The target is the DNA-directed RNA polymerase subunit beta from Nocardia, possibly just one domain of it.

Target sequence: MTSVAAEAQHPSSAAGPSALHTHCEFYRAHGIDARVQVDLGRLIVVANSRLAGLTMPAELATKVRNHLRARQIDLGPVISHPRSKRWTLLVTGNAPNDQVTCARLFRHQVALARSGTQIALPAPTEWHENLRYWVEPPTAPLPSGAVVAQAILDCVAPARQQ

Starting binder sequence: SKEAEKTLDEIKKLIKEMVEKGLGKDPESQQKLEDLLKEYTRVGDDDQKIVKDIFGLDKKVQKLVKKFPKNKDYKDVLALINEAAVNAFFLR

Here is the predicted structure of the unmutated complex.
Amino acid sequence: MTSVAAEAQHPSSAAGPSALHTHCEFYRAHGIDARVQVDLGRLIVVANSRLAGLTMPAELATKVRNHLRARQIDLGPVISHPRSKRWTLLVTGNAPNDQVTCARLFRHQVALARSGTQIALPAPTEWHENLRYWVEPPTAPLPSGAVVAQAILDCVAPARQQ
Amino acid sequence: SKEAEKTLDEIKKLIKEMVEKGLGKDPESQQKLEDLLKEYTRVGDDDQKIVKDIFGLDKKVQKLVKKFPKNKDYKDVLALINEAAVNAFFLR
Repeated sequence: MTSVAAEAQHPSSAAGPSALHTHCEFYRAHGIDARVQVDLGRLIVVANSRLAGLTMPAELATKVRNHLRARQIDLGPVISHPRSKRWTLLVTGNAPNDQVTCARLFRHQVALARSGTQIALPAPTEWHENLRYWVEPPTAPLPSGAVVAQAILDCVAPARQQ
Repeated sequence: SKEAEKTLDEIKKLIKEMVEKGLGKDPESQQKLEDLLKEYTRVGDDDQKIVKDIFGLDKKVQKLVKKFPKNKDYKDVLALINEAAVNAFFLR
């Protein structure tokens, strides 16, 4: 049984719409309400009260992950954007979104996908373009957006001497 | 690219006008800024530069606010920049 495994390693653009639909069903089965954008060859999720995204430089995201792990909190699903060297952390939709907090985050290159914002998901049609990959699996439970946002702010705050 | 750089220059010019003249809530100015930001992210081919430039626009507004401290509509300009950032960063 060698041919089936080899074919799975090289999906073609001719299977793009079918592969997108299949992968969309995979995401939906794991609680990510994915939608297909056939014309763009893209899968998205729309942020809402249950799910949001925080994007930041990959280096900062790594510090945030280490900070949270030290406190026994794992990140949820994490998307890498290698072209921009950024990660997107998927979180619950309770991150603070007031203008002051968003401005603080923005000064450190952190942006929040609030309700209505489309977030692109890794899709099988993308791997030849080096667009998006999972760093943490899409099956991971979502951490609190408020907890992650505070961890970001703690990681970027000036060091305190004690 | 030269096309992306020209669009970015137009964005900076419009932002300055909007903050200086208090046009942050003006629907025509808002639509023009939104269209220019969409065009910039569409024609740009360097994702790291696009990210840097959009954050630079936020810094530009912050500097302009210091020069025009009575202008309360600058928050509406920041909101449009933030929307462009989220659309560019989460979809590219």

All structures and binding effects here are model predictions, so experiments might show something different.

## Step 1: E83->D

With the binder's E83->D mutation, binding is expected to stay level with the starting design. Neither acid, here on helix 4, holds a steady contact with the target, so shortening the side chain has little to disturb. The starting sequence remains the working design.

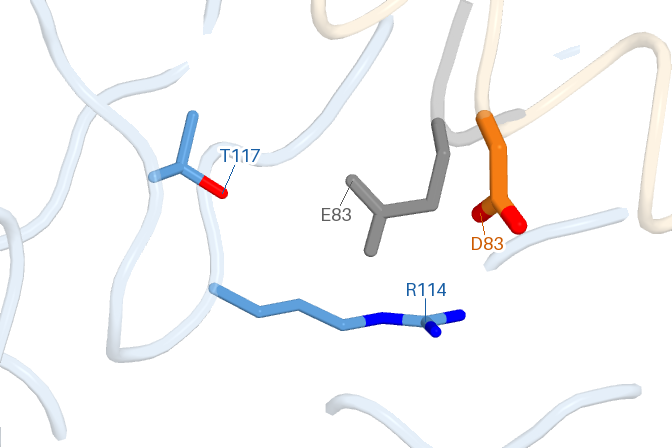
E83->D near the target's R114 and T117, with the old side chain gray, the new one orange and target residues blue. Only one of the repeated predictions is pictured each time, with dashes for its possible hydrogen bonds; the discussion ignores those that don't recur across predictions.

## Step 2: F55->G

Predicted affinity declines with F55->G. The binder's phenylalanine, on helix 3, packs against the target's F106 and Q109, whereas glycine only grazes F106. Losing the ring probably leaves that surface uncovered, and glycine may also loosen the helix. F55 stays.

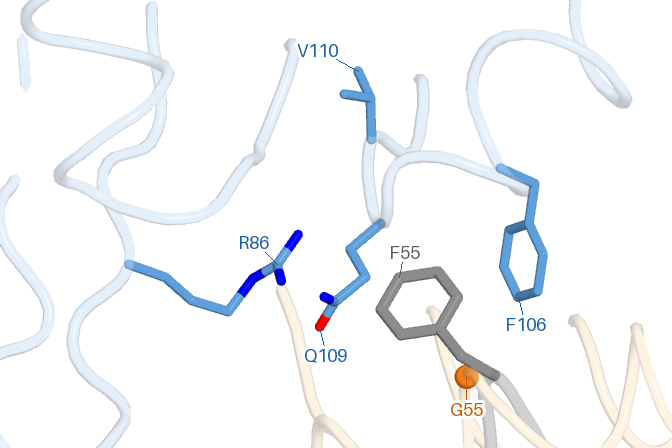
F55->G with the target's R86, F106, Q109 and V110.

## Step 3: F55->N, L78->A and F90->Y

In the variant combining F55->N, L78->A and F90->Y, predicted recognition of the target is poorer than in the working design. N55 hydrogen-bonds to the target's Q109 but gives up F106. Binder position 78 makes no steady contact either way.

The binder's F90, on helix 4, nestles among target residues including T55, T88, A113 and I119. Tyrosine keeps much of that packing and adds hydrogen bonds to the target backbone, while the binder's L91 loses its backbone bond to R132. The decline cannot be pinned on one mutation, and all are dropped.

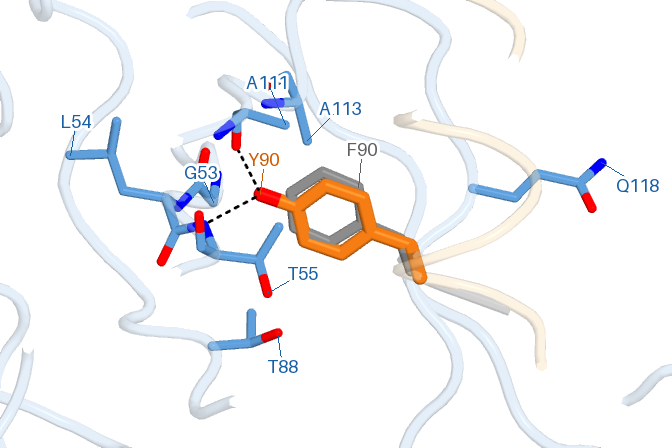
F90->Y among the target's G53, L54, T55, T88, A111 and A113.

## Step 4: F90->N

With F90->N, binding is expected to match the working design. Asparagine abandons the ring's pocket and hydrogen-bonds to the target backbone at Q118 and A120, while its own backbone bonds to R42. The binder's L91 loses its contacts, but F55 gains the target's V110 and A111, and N82 bonds to the backbone of target L112. These gains may offset the lost packing, suggesting that the pocket need not be filled. F90 stays for now.

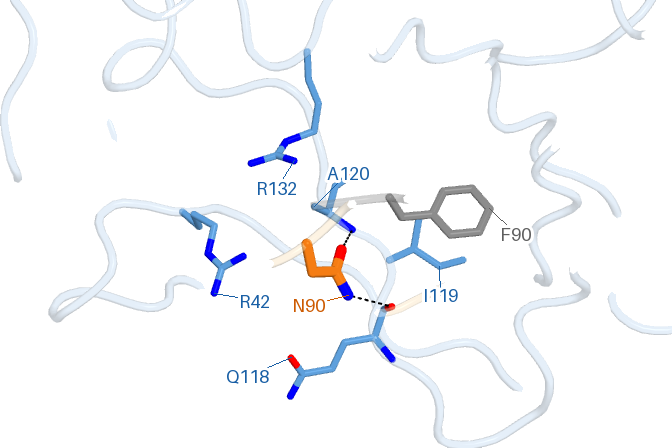
F90->N, with the old binder laid onto the new pose, beside the target's R42, Q118 and A120.

## Step 5: V51->L, E83->Y and L91->I

Predicted affinity falls sharply with V51->L, E83->Y and L91->I together. Beforehand, the binder's V51 rests on the target's R86, L91 contacts Q118 and R132, and E83 has no steady partner. The variant cannot be placed on the target with confidence, so there are no new contacts to explain the loss. None of these mutations is kept.

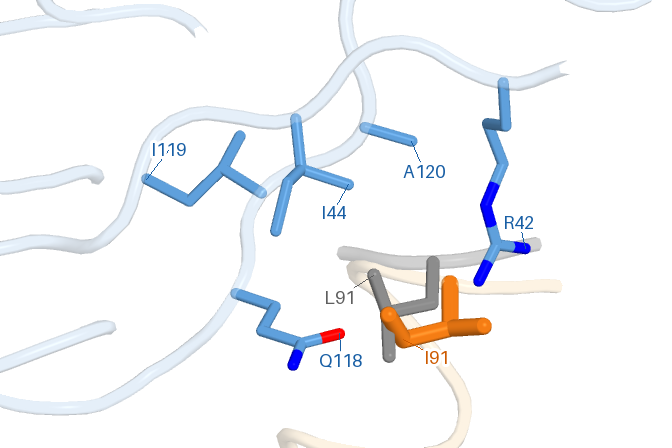
L91->I with the target's R42, I44, Q118, I119 and A120.

## Step 6: F55->W

In the F55->W variant, predicted recognition is about equal to that of the working design. Tryptophan preserves the packing on the target's F106 and Q109 and extends to R86, while the binder's Q48 slips off target S84. The site seems to accept a larger aromatic ring without rewarding it, and F55 is retained.

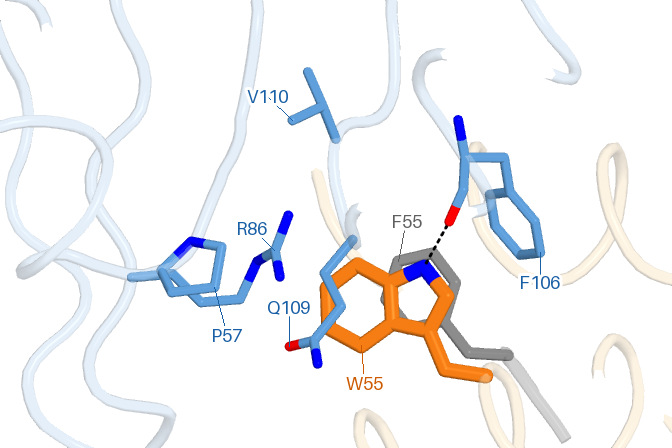
F55->W with the target's R86, F106, Q109 and V110.

## Step 7: K75->Y

Once K75->Y is introduced, binding is expected to increase. The lysine, on binder helix 4, packs only against the target's Q99. Tyrosine keeps that contact and also covers V100 and A103 on the same target helix. A broad ring plausibly suits these small nonpolar side chains better than a flexible, charged one does. This becomes the working design.

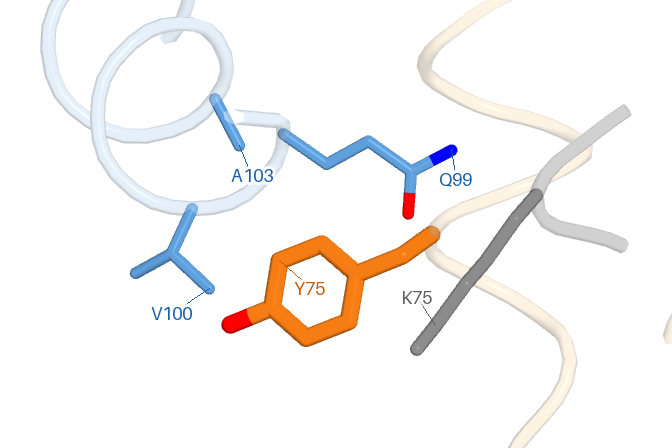
K75->Y beside the target's Q99, V100 and A103.

## Step 8: R92->K

Predicted affinity drops steeply with R92->K. The binder's terminal arginine hydrogen-bonds through its backbone to the target's R132, whereas lysine merely brushes H81, L131 and R132. The binder's F89 also loses its packing on target T55 and R86, although D58 gains R107. Keeping the positive charge is apparently not enough to hold this end in place, so R92 stays.

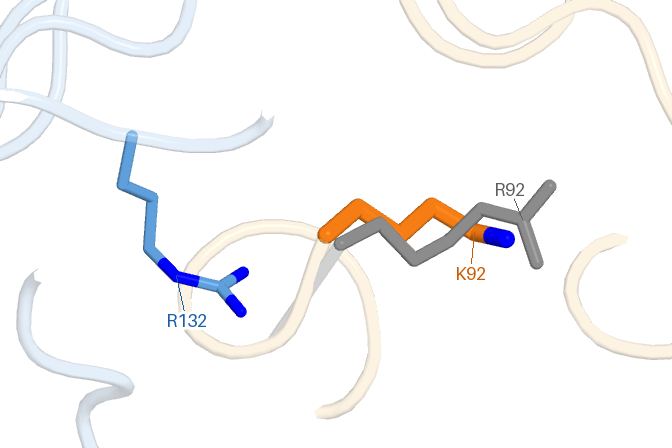
R92->K beside the target's R132.

## Step 9: R92->E

In the R92->E variant, predicted recognition is far poorer than in the working design. Glutamate keeps the backbone bond to the target's R132 and adds hydrogen bonds to H81 and S84, and the binder's A79 picks up Q99. The contacts do not readily explain so large a loss. One clue is that both replacements at position 92 take the binder's F89 off target R86, so arginine may help seat that ring. The mutation is discarded.

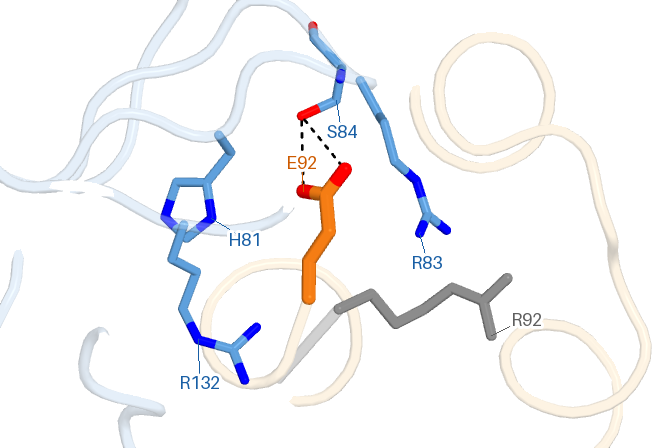
R92->E with the target's H81, R83, S84 and R132.

## Step 10: I54->K

With I54->K, binding is expected to decrease greatly. The isoleucine, on binder helix 3, makes only glancing contact with the target's F106, yet the lysine variant has no reliable placement on the target. I54 may support the binder's own helix packing, where a charge would be costly. It is left unchanged.

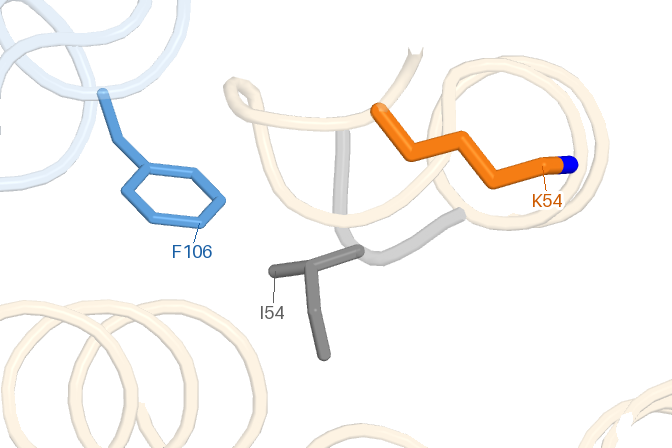
I54->K, with the variant laid onto the earlier design's pose, near the target's F106.

## Step 11: F55->N

Predicted affinity declines steeply with F55->N, now made on its own. In the working design, the binder's F55 lies against the target's R86, F106 and Q109. Asparagine keeps only Q109, and its hydrogen bond there evidently does not repay the lost packing. Together with the glycine and tryptophan results, this suggests a need for a large aromatic side chain. F55 remains.

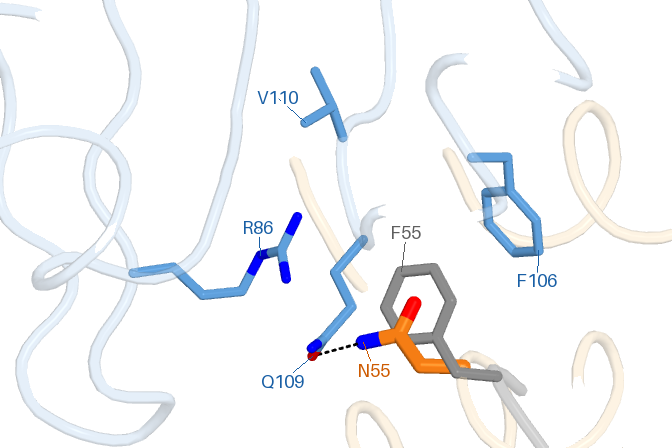
F55->N with the target's R86, F106, Q109 and V110.

## Step 12: I54->N

In the I54->N variant, predicted recognition is much poorer than in the working design. Asparagine has no steady target contact, and the binder shifts: its V86 leaves the target's T117, and its F90 leaves G53 and L54. Since a neutral polar residue is damaging too, losing the hydrophobic side chain is a likelier cause than charge alone. I54 is kept.

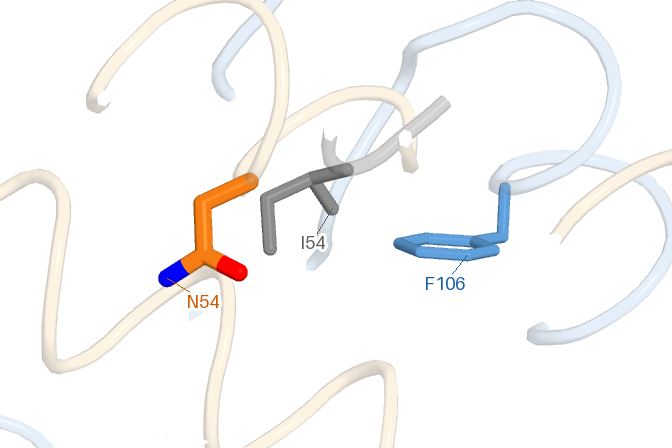
I54->N near the target's F106.

## Step 13: F90->R

With F90->R, binding is expected to rise above that of the working design. Like asparagine earlier, arginine leaves the pocket and bonds through its backbone to the target's R42. It also hydrogen-bonds to Q118 and packs along Q118 and A120.

Elsewhere, the binder's D58 forms a salt bridge with target R107, and F55 trades R86 for A111, while binder D47 and L91 lose packing on S84 and Q118, respectively. Arginine's long, polar-tipped chain may suit this strand surface better than asparagine does, though the distant adjustments could also contribute. R90 joins Y75 in the working design.

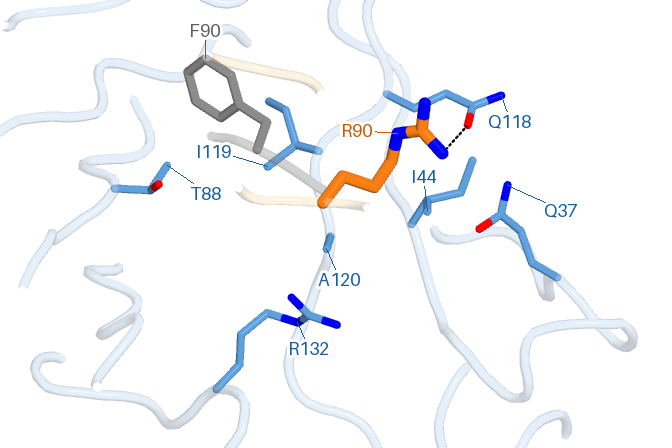
F90->R with the target's I44, T88, Q118, A120 and R132.

## Step 14: I81->Q, E83->L and R90->Y

Predicted affinity falls a long way with I81->Q, E83->L and R90->Y. Glutamine loses the packing of binder I81 on the target's F106. E83, which by now hydrogen-bonds to target T117, gives way to a leucine resting on R114. Y90 returns to the pocket, bonding to the target backbone but surrendering R42 and Q118. The binder shifts, and its D58 and Q62 lose contacts with target R107. Any of the mutations could be responsible, and none is carried forward.

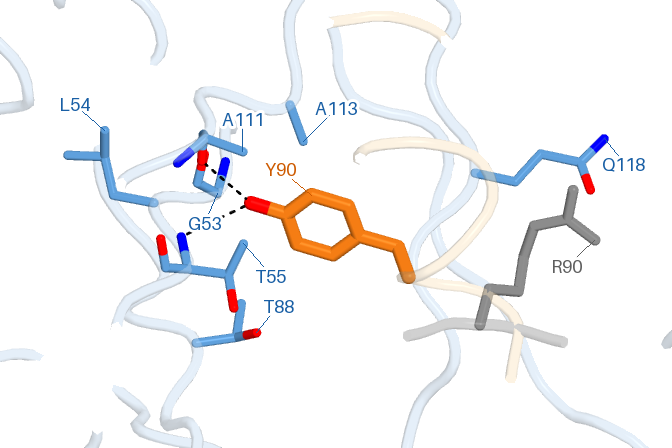
R90->Y among the target's G53, T55, T88, A111 and A113.

## Step 15: K52->D, L78->I and A79->D

In the variant with K52->D, L78->I and A79->D, predicted recognition improves over the working design. On binder helix 3, K52 has no steady partner, but D52 forms a salt bridge with the target's R86. On helix 4, I78 packs against target A103 and F106, where leucine only skims A103. D79 turns alanine's faint contact with target R114 into a salt bridge and hydrogen-bonds to Q99.

The binder's D47 also gains a salt bridge with target R83, although L91 and R92 lose backbone bonds. Acids facing arginines and closer nonpolar packing both make chemical sense, but their contributions cannot be separated. All three mutations enter the working design.

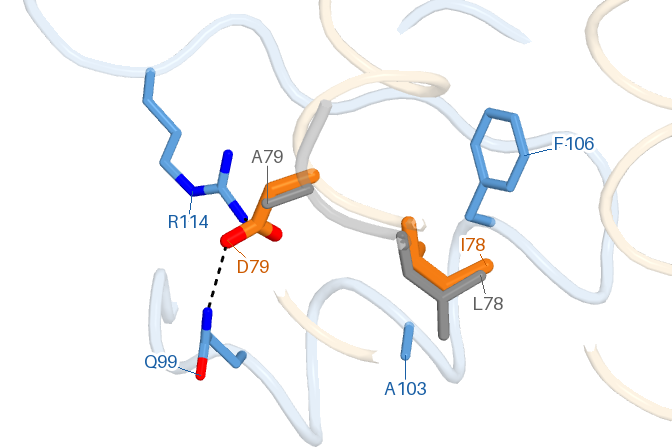
A79->D and L78->I with the target's Q99, A103, F106 and R114.

## Step 16: A85->T, V86->A and N87->S

With A85->T, V86->A and N87->S on binder helix 4, binding is expected to decrease. T85 sits more firmly on the target's F106 and A111 than alanine does. However, A86 gives up valine's packing on target A111, A113 and T117, and S87 loses asparagine's light touch on T117 and Q118. The missing valine is a plausible cause, though it is not tested alone. The working design is unchanged.

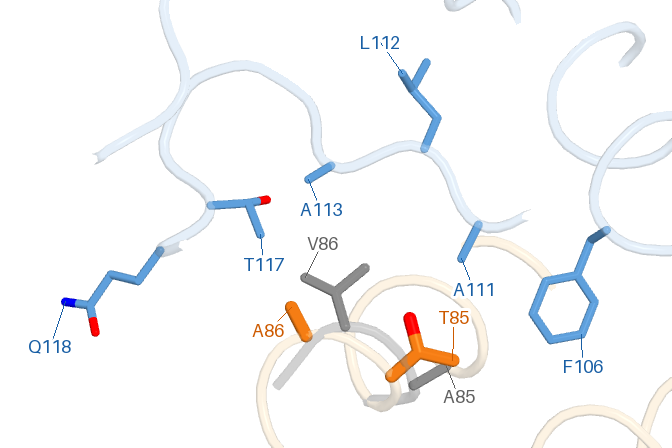
V86->A and A85->T with the target's F106, A111, A113 and T117.

## The final design

The best design comes from step 15 and carries K52->D, K75->Y, L78->I, A79->D and F90->R. It is predicted to bind far better than the start, through a confidently modelled interface.

Final binder sequence: SKEAEKTLDEIKKLIKEMVEKGLGKDPESQQKLEDLLKEYTRVGDDDQKIVDDIFGLDKKVQKLVKKFPKNKDYYDVIDLINEAAVNAFRLR

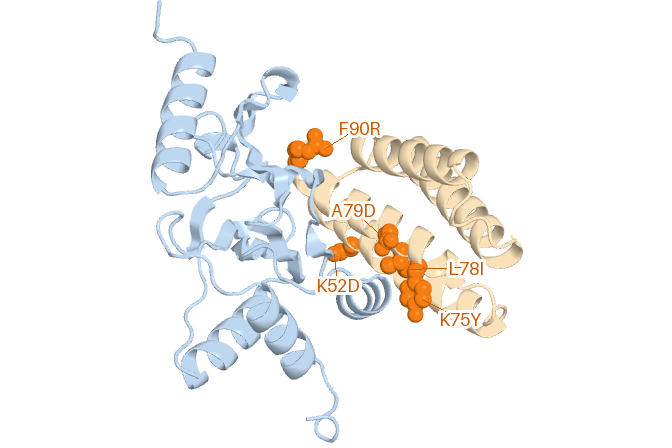
The final complex, with the target pale blue, the binder pale orange and side chains that differ from the start as orange spheres.

## What this target wants

The predictions favor nonpolar cover for the target's helical face around V100, A103 and F106, and for nearby A111. The clearest evidence is for an aromatic ring at binder position 55 and tyrosine at 75. The binder's I78, I81 and V86 extend that cover, though they are only changed in groups.

Around this patch, the favored design sets acids against target arginines: D47 against R83, D52 against R86 and D79 against R114. At the end of helix 4, its F89 rests on target T55, H81 and R86, and arginine is the preferred residue among those tried at 90, running along target Q118.

The predictions argue against small side chains at binder position 55, polar ones at 54, and lysine or glutamate in place of R92. They also caution against judging a residue by its target contacts alone: I54 hardly meets the target yet appears essential, while the extra hydrogen bonds of N55 and E92 come with much weaker predicted binding.